# Substitutions at a nanobody's interface with FlgN

The surface of FlgN that this nanobody covers is mostly helical, with a patch of hydrophobic side chains, a border of polar and charged ones, and a short loop at one edge. Every structure described here, like every gain, loss or unchanged result, is a computed estimate and not a measurement.

Target sequence: MTEREFERQLQRFFRLLVKEKEYLIKGQGEKLIELVEKKEGFVPVIESYEGNLTDKCRELIQQIQRQQQENLLLTEQALSYQKTLMDAVKDNIQPAANTYSKYTEKATVQTAIIDQKI

Starting nanobody: QVQLVESGGGLVQPGGSLRLSCAASGFSIRMYAMTWVRQAPGKGPEWIATISILGDLYYDDSTKGRFTISRDNAKNTLYLQMTSLKPEDTALYYCAKGQLFLVPHRVGYLDMRGPGTQVTVSS

Backbone model:
């Protein structure tokens, strides 16, 4: 994979994160689940790159990192809101897992639960 | 197969130093944020340090100035240089791989971890 091809892959990944933000804001949980598979498809492509990180690639990676952090915060807010609704509705407890919980399980697969140690 | 294996732990006296290593296989550490975490018995995990894909360094305040994270991308190995060790540094130390382009710090998510290496600081 060339530096130019890698830049294009980074741009495509960034566009997925912009869509993810939109779906998080609009509460479109089913579309978020569909995005998980697309994001996972980038992992082997990005991992296979052995070239240098050009200045353009570094800029794109910084944009991606900021957007990932924003999307993570939006995800945590959505989960917190869902939990509040579940706790408030005792007689109508929903038996099915909500779409945000399913989305976060797929998007943030955790073999170790470390991120909340503060 | 994706694997992280820590080494370099042991028993050391207060004021001593250790260098921990984390050998990665099945993926390139250069493409991920890599993190050191410790966990003492009966306590929750504690984030120590992260090095980002871009080489930016992040440290927890309690160990800042005593611990240094680094990596050798050619050897696919992450390091933690620990100095001025104290009894409260006694813990299981493990490295962890972040998710693609996510820079885990105090609130980030980690993809996988190694089994860890024990560090015991005692007189």
């Amino acid at each position: 994979m060339t530096e130019r091809e890698f830049e294009r892959q980074l741009q495509r990944f960034f566009r997925l994160l912009v869509k993810e933000k939109e779906y998080l804001i609009k509460g479109q949980g089913e579309k978020l689940i569909e995005l998980v598979e697309k994001k996972e498809g980038f992992v082997p492509v990005i991992e296979s790159y052995e070239g240098n990180l050009t200045d353009k690639c570094r800029e794109l990676i910084q944009q991606i990192q900021r957007q990932q952090q924003e999307n993570l915060l939006l995800t945590e807010q959505a989960l917190s809101y869902q939990k509040t609704l579940m706790d408030a509705v005792k007689d109508n407890i929903q038996p099915a897992a909500n779409t945000y919980s399913k989305y976060t399980e797929k998007a943030t697969v955790q073999t170790a639960i470390i991120d909340q140690k503060i | 197969q994706v694997q992280l294996v820590e080494s370099g732990g042991g028993l050391v006296q207060p004021g001593g130093s250790l260098r921990l290593s984390c050998a990665a296989s099945g993926f390139s550490i250069r493409m991920y944020a890599m993190t050191w975490v410790r966990q003492a018995p009966g306590k929750g995990p504690e984030w120590i340090a992260t090095i980002s894909i871009l080489g930016d360094l992040y440290y927890d305040d309690s160990t800042k100035g005593r611990f240094t994270i680094s990596r050798d991308n050619a050897k696919n190995t992450l390091y933690l240089q620990m100095t001025s060790l104290k009894p409260e540094d006694t813990a299981l130390y493990y490295c962890a791989k972040g998710q693609l382009f996510l820079v885990p710090h105090r609130v980030g998510y980690l993809d996988m971890r190694g089994p860890g290496t024990q560090v015991t600081v005692s007189s």

Numbering is sequential along each chain and follows no antibody scheme. The binder meets FlgN through three loops, CDR1, CDR2 and CDR3. Each trial makes substitutions in the baseline, the best design so far, and is compared with it.

## The hydrophobic patch and its border

Trial 1 makes F101Q, and the variant is predicted to associate with FlgN far less readily than the baseline. Binder Phe101, in CDR3, rests against target Leu10, Phe13, Ile46, Ile61 and Ile64. With glutamine, no reliable bound arrangement emerges. A polar amide is probably a poor replacement for a ring among these nonpolar side chains.

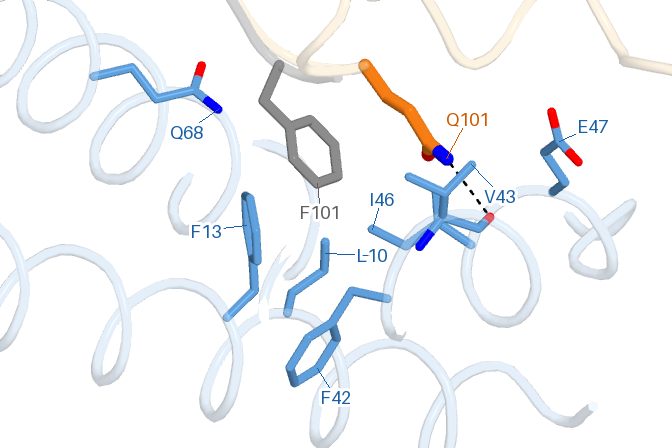
F101Q near target Leu10, Phe13 and Ile46, with the old side chain in gray, the new one in orange and target residues in blue. Here and below, any dashes link polar atoms that lie close in one sampled model; the description keeps to bonds found in a majority of the models.

Once K97Y is in the sequence, in trial 2, predicted affinity is far lower. Binder Lys97, at the start of CDR3, only grazes target Glu47, yet the tyrosine variant cannot be placed with confidence. So slight a contact does not explain the loss, although the positive charge or the shape of the loop may matter.

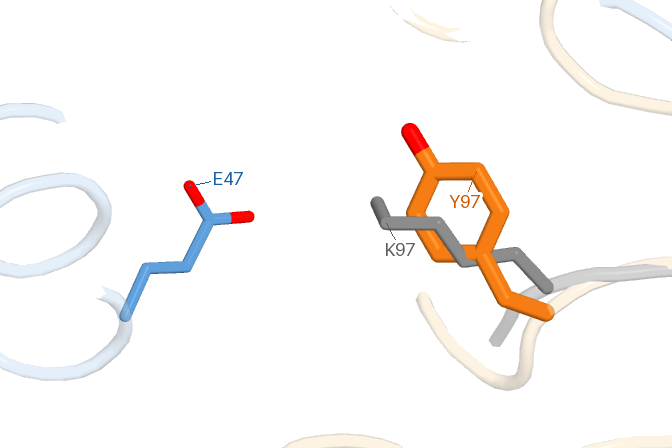
K97Y beside target Glu47, with the variant laid onto the baseline's pose.

In trial 3, modelled binding strength for the R30S variant seems far below the baseline's. Binder Arg30, in CDR1, hydrogen-bonds to the backbone of target Tyr49 and Gly51 and lies against Glu50. Serine, presumably too short to reach this loop, keeps no lasting contact. A new salt bridge between binder Arg106 and target Glu76 does not make up the difference.

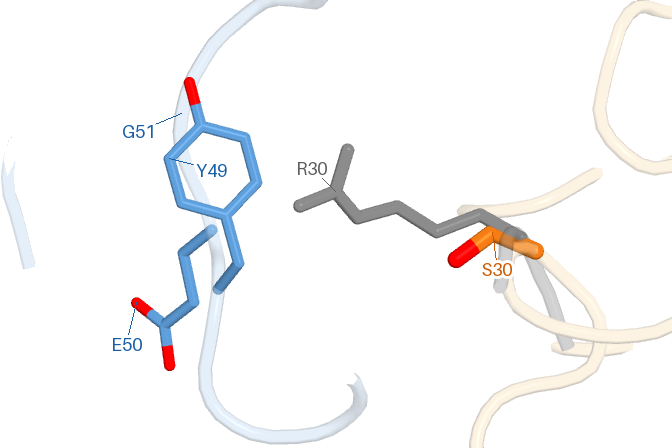
R30S beside target Tyr49, Glu50 and Gly51.

Under F101A, in trial 4, the interface is expected to become far weaker. The binder loses the ring that spans the hydrophobic patch and has no dependable pose. Alanine is nonpolar but tiny, which suggests that this site needs bulk as well as hydrophobicity.

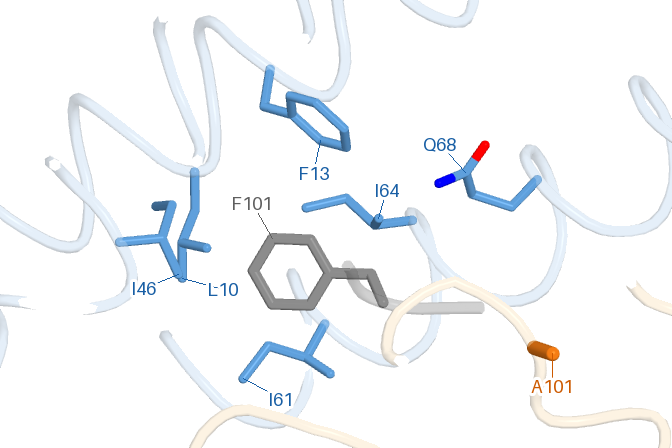
F101A laid onto the baseline's pose, among target Leu10, Phe13, Ile46, Ile61 and Ile64.

## Along CDR3

Trial 5 pairs P104A with D111S, and the variant's predicted affinity increases. Binder Pro104 has no persistent contact, whereas alanine brushes target Gln69. Binder Asp111 only grazes target Gln110, whereas serine lies against target Ala112 and makes a backbone-to-backbone hydrogen bond with Ile113.

The pose also shifts: binder Lys97 forms a salt bridge with target Glu47, and binder Leu100 reaches target Phe13 and Phe42. Removing a rigid proline or a negative charge may let CDR3 settle differently, but this trial cannot separate the two. Both substitutions are carried into the new baseline.

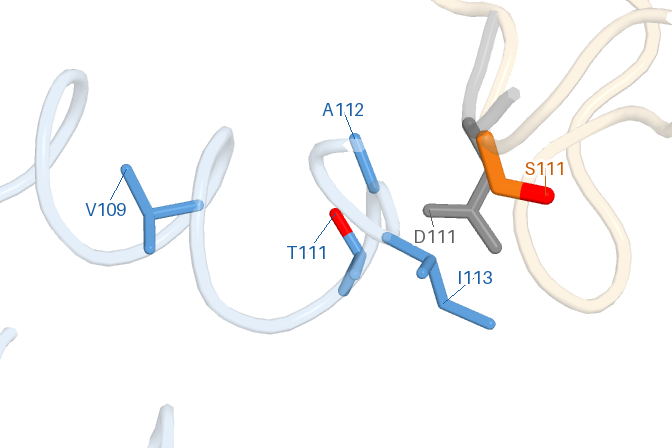
D111S beside target Val109, Thr111, Ala112 and Ile113.

For F101L, in trial 6, the computed result is far weaker binding. Leucine keeps contact with target Phe13, Ile46 and Ile64 but misses Leu10 and Ile61. The contacts just gained by binder Lys97 and Leu100 also disappear. Even a sizeable aliphatic side chain apparently cannot fill the space as the flat ring does.

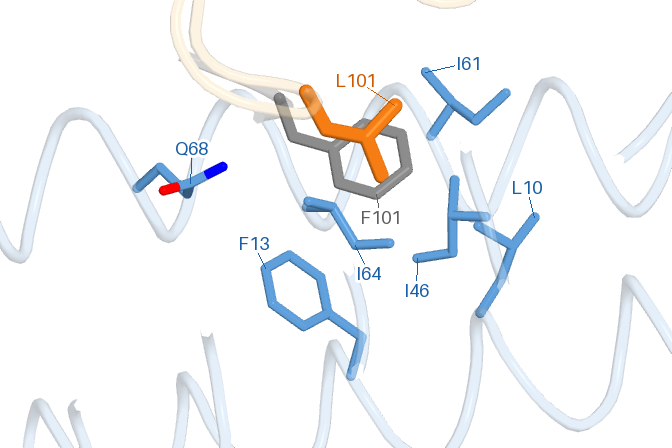
F101L among target Leu10, Phe13, Ile46, Ile61 and Ile64.

Trial 7 combines F101Y and M112Y, giving a variant predicted to associate far less readily than the baseline. Beforehand, binder Phe101 occupies the patch and binder Met112 lightly touches target Ile113. Afterwards, the binder's placement is uncertain. Burying a tyrosine hydroxyl among nonpolar residues could be costly, but either substitution may be responsible.

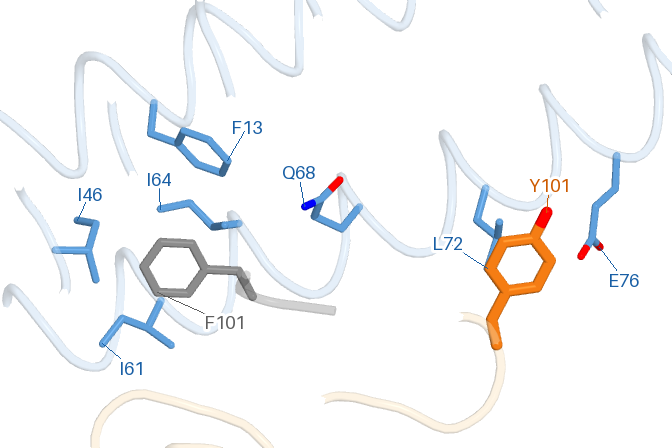
F101Y laid onto the baseline's pose, near target Phe13, Ile46, Ile61 and Ile64.

With V103G in place, in trial 8, affinity is expected to be far lower. Binder Val103 leans on target Gln65 and hydrogen-bonds through its backbone to Gln69, while glycine retains only a faint contact with Gln65. The binder moves, and its Lys97 loses the salt bridge to target Glu47. Glycine's flexibility may leave the loop less able to hold its shape.

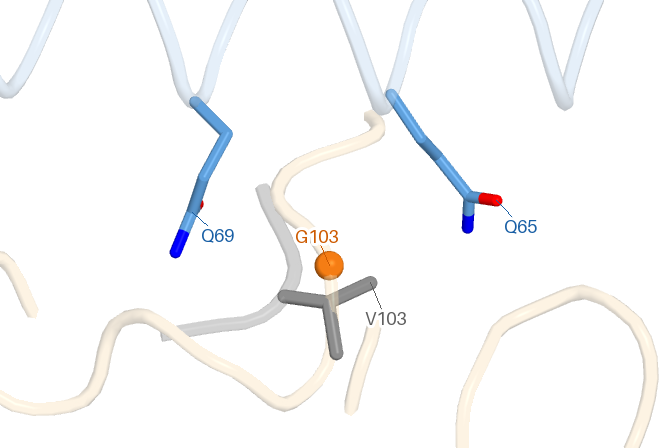
V103G beside target Gln65 and Gln69.

In trial 9, modelled binding strength for Y32S together with F101G appears far lower than for the baseline. Binder Tyr32 rests on target Glu47 and hydrogen-bonds to it, but serine scarcely reaches it, and binder Gly101 holds no stable contact. In the altered pose, binder Met31 meets target Leu53 and binder Gln99 meets target Val43, while binder Tyr109 leaves target Leu72 and Glu76. Earlier trials suggest that losing the Phe101 ring could suffice, so the cost of Y32S is unknown.

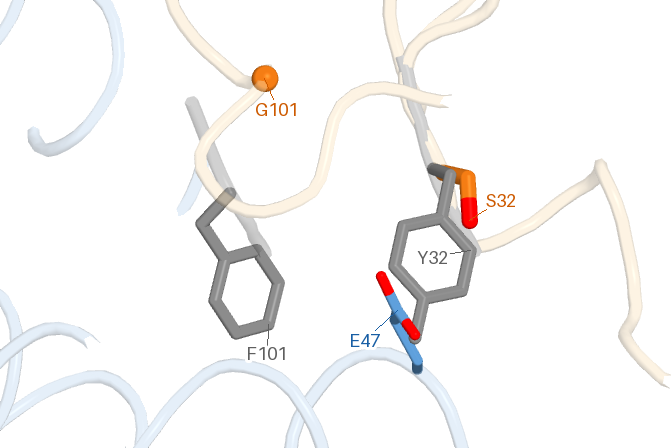
F101G and Y32S with target Glu47, the old binder laid onto the new pose.

## The target's loop and flanking helices

Under R30F, in trial 10, the predicted interface becomes far weaker. Phenylalanine's ring cannot donate arginine's hydrogen bonds to the backbone of target Tyr49 and Gly51, and it finds no lasting contact of its own. As the pose changes, binder Gln99 and Val107 pick up target Ala107 and Ile114, respectively, but binder Leu100 loses target Phe13 and Phe42. Taken with R30S, this suggests a need for both reach and hydrogen-bond donors.

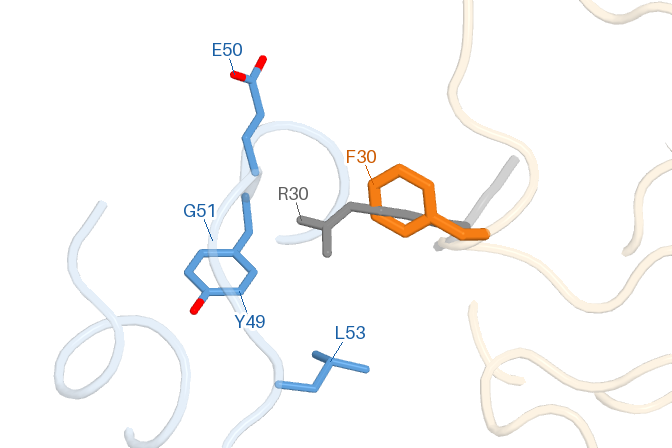
R30F near target Tyr49, Glu50, Gly51 and Leu53.

In trial 11, the L54E variant's computed affinity falls steeply. Binder Leu54, in CDR2, lies against target Arg58, Ile61 and Gln62, and the glutamate variant yields no trustworthy pose. An acid might look like a natural partner for that arginine, but the site probably favors nonpolar contact with the isoleucine and the hydrocarbon stems of its neighbors.

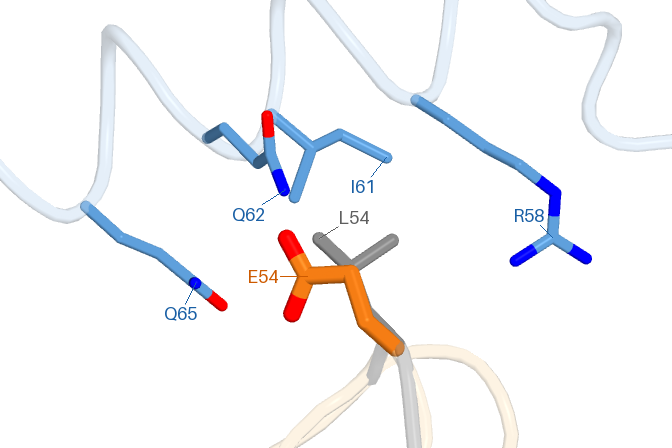
L54E laid onto the baseline's pose, beside target Arg58, Ile61 and Gln62.

For Y109F with M112V, in trial 12, binding is computed to be weaker. The binder's ring at position 109 still touches target Leu72 and lies against Glu76, but without a hydroxyl it loses the hydrogen bond to that glutamate. Binder Val112 lacks methionine's light touch on target Ile113. The pose shifts and the salt bridge from binder Lys97 breaks. The missing hydroxyl is a plausible cause, though neither substitution is tested alone.

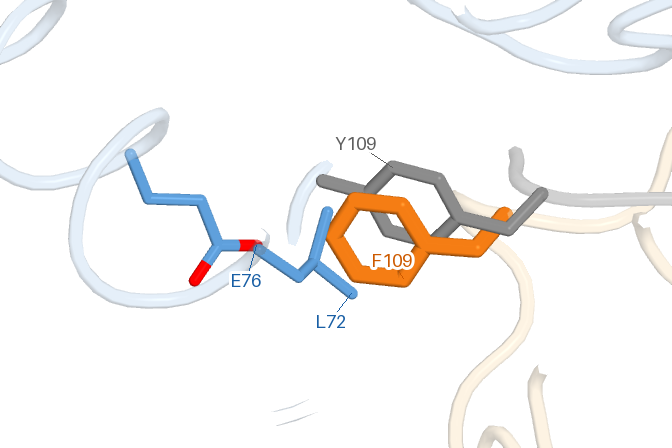
Y109F beside target Leu72 and Glu76.

Trial 13 makes M31W, and the variant is predicted to associate more readily than the baseline. Binder Met31, in CDR1, touches only target Phe6 in the baseline. Tryptophan keeps that contact, extends across target Ile46, Glu47, Tyr49 and Leu53, and hydrogen-bonds to the backbone of Ile46. A broad ring with an NH donor seems well suited to this junction of helix and loop.

The binder resettles, and the backbones of its Phe101 and Leu102 hydrogen-bond to target Gln65 and Gln68, respectively. These gains apparently outweigh losing binder Tyr32's packing and Lys97's salt bridge at target Glu47, along with binder Leu100's contact with target Phe13. M31W joins the baseline.

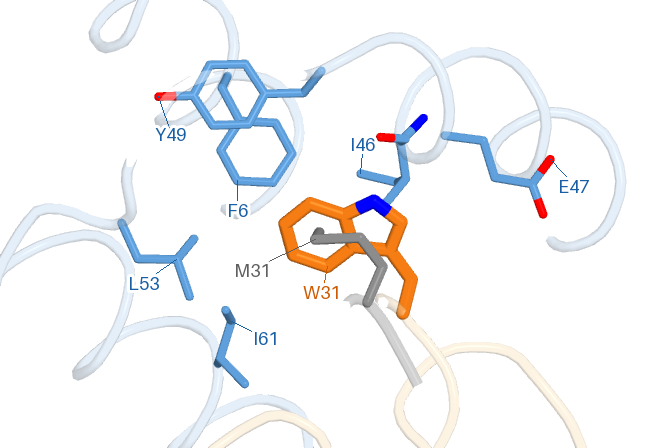
M31W among target Phe6, Ile46, Glu47, Tyr49 and Leu53.

## Across CDR2 and CDR3

Once S111D restores the starting aspartate, in trial 14, predicted affinity is about unchanged. Neither residue holds a persistent target contact in this setting, although binder Val103 slips off target Gln65. Serine seems to matter little at this stage, which does not settle its role in trial 5. The baseline keeps Ser111.

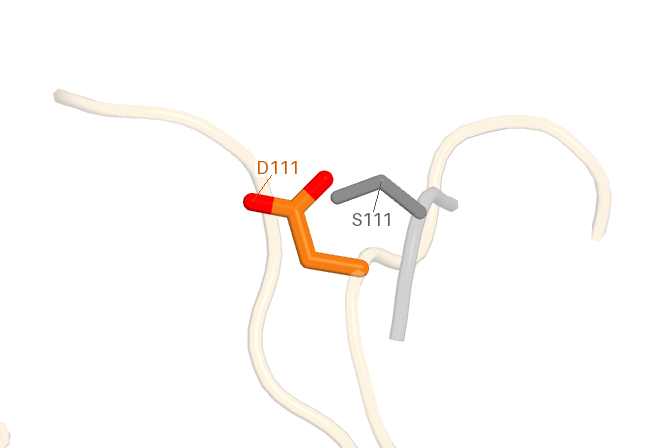
S111D, with no target residue close enough to be drawn.

In trial 15, modelled binding strength for the I53V variant comes out higher than the baseline's. Both side chains, in CDR2, rest on target Ile61, and the backbone hydrogen bond from binder Phe101 to target Gln65 disappears. The smaller valine may fit more comfortably, but the contacts do not explain the gain. I53V is carried forward.

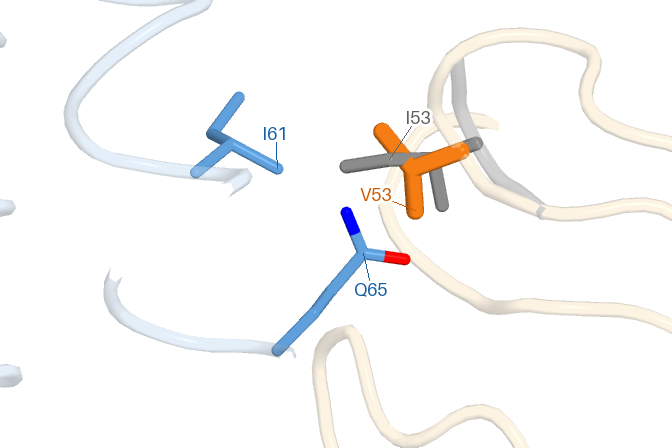
I53V beside target Ile61 and Gln65.

Under F101G alone, in trial 16, the interface is predicted to become far weaker. Glycine gives up the ring's hydrophobic contacts and merely skims target Gln65 and Gln68. The repositioned binder gains contacts with target Phe13, Ala107 and Ile114, but its Leu100 leaves target Phe42 and Val43, and its Val103 loses the hydrogen bond to target Gln69. The substitutions kept so far do not appear to make the ring dispensable.

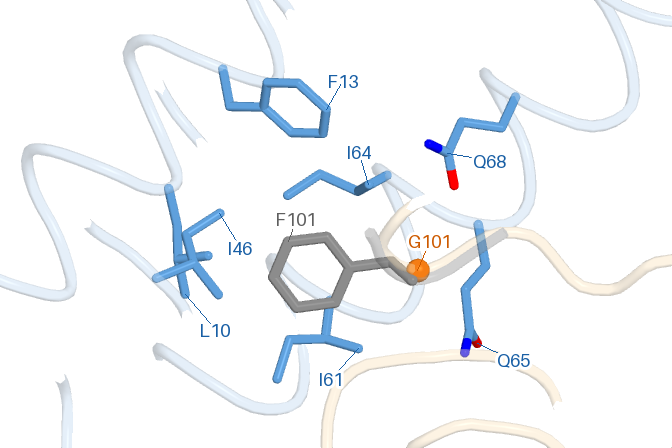
F101G with target Leu10, Phe13, Ile46, Ile61, Ile64, Gln65 and Gln68.

In trial 17, the S52R variant's predicted affinity drops sharply. Binder Ser52, in CDR2, hardly touches target Gln65, whereas arginine hydrogen-bonds to it. However, the pose moves, separating binder Leu100 from target Phe42 and breaking the bonds from binder Val103 and Arg106 to target Gln69 and Glu76. Accommodating the long side chain probably costs more than its hydrogen bond returns.

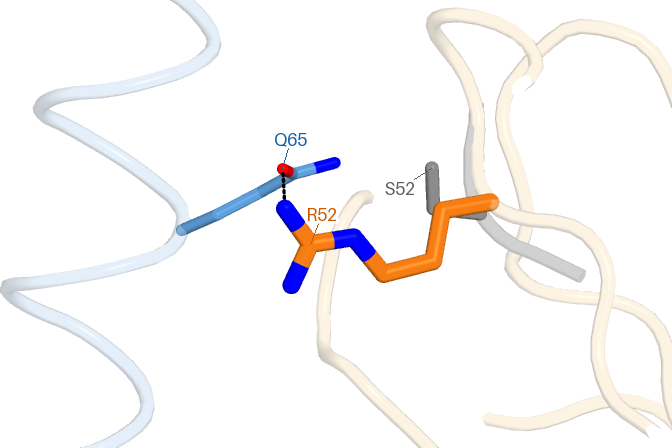
S52R beside target Gln65.

For V103Q, in trial 18, the computed result is weaker binding. Glutamine keeps valine's backbone hydrogen bond to target Gln69 and adds contact with Gln65. In the shifted pose, binder Gln99 and Phe101 gain hydrogen bonds to target Ala107 and Gln65, while binder Leu100 and Tyr109 lose their packing against target Phe42 and Glu76. Considered alongside V103G, this suggests that compact, branched valine helps position the loop.

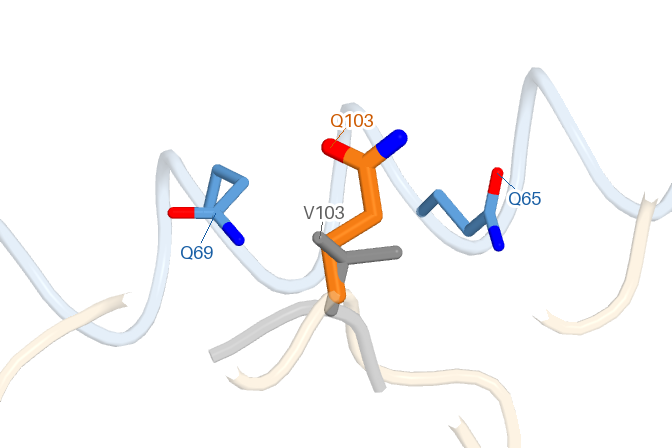
V103Q beside target Gln65 and Gln69.

## The whole interface

The best design is the one from trial 15. It carries M31W, I53V, P104A and D111S, is predicted to bind far better than the start, and has a confidently modelled interface.

Final nanobody: QVQLVESGGGLVQPGGSLRLSCAASGFSIRWYAMTWVRQAPGKGPEWIATISVLGDLYYDDSTKGRFTISRDNAKNTLYLQMTSLKPEDTALYYCAKGQLFLVAHRVGYLSMRGPGTQVTVSS

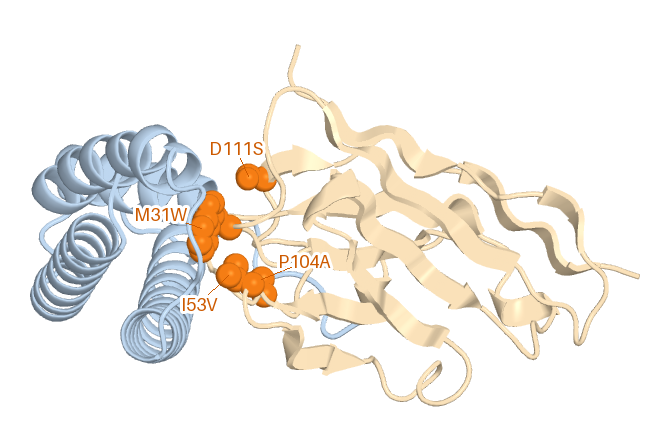
The final complex, with FlgN in pale blue, the binder in pale orange and the side chains that differ from the start as orange spheres.

The predictions favor a binder that sets Phe101 into FlgN's hydrophobic patch, with its Leu100 alongside on target Phe42, Val43 and Ile46. In CDR1, they favor the long hydrogen-bond donor Arg30 for the target's loop backbone and the broad ring of Trp31 beside it. In CDR2, they favor nonpolar Val53 and Leu54 against target Ile61, with a small residue at position 52.

Elsewhere in CDR3, the preferred design keeps Lys97 and Val103 and meets target Glu76 with binder Arg106 and Tyr109. The binder's Ala104 and Ser111 are favored as a pair, with no individual benefit established.

The predictions argue against replacing the binder's Phe101, removing its donors at position 30, putting an acid at 54, or introducing arginine at 52, tyrosine at 97, or glycine or glutamine at 103. An added hydrogen bond is best judged by what happens to the rest of the interface.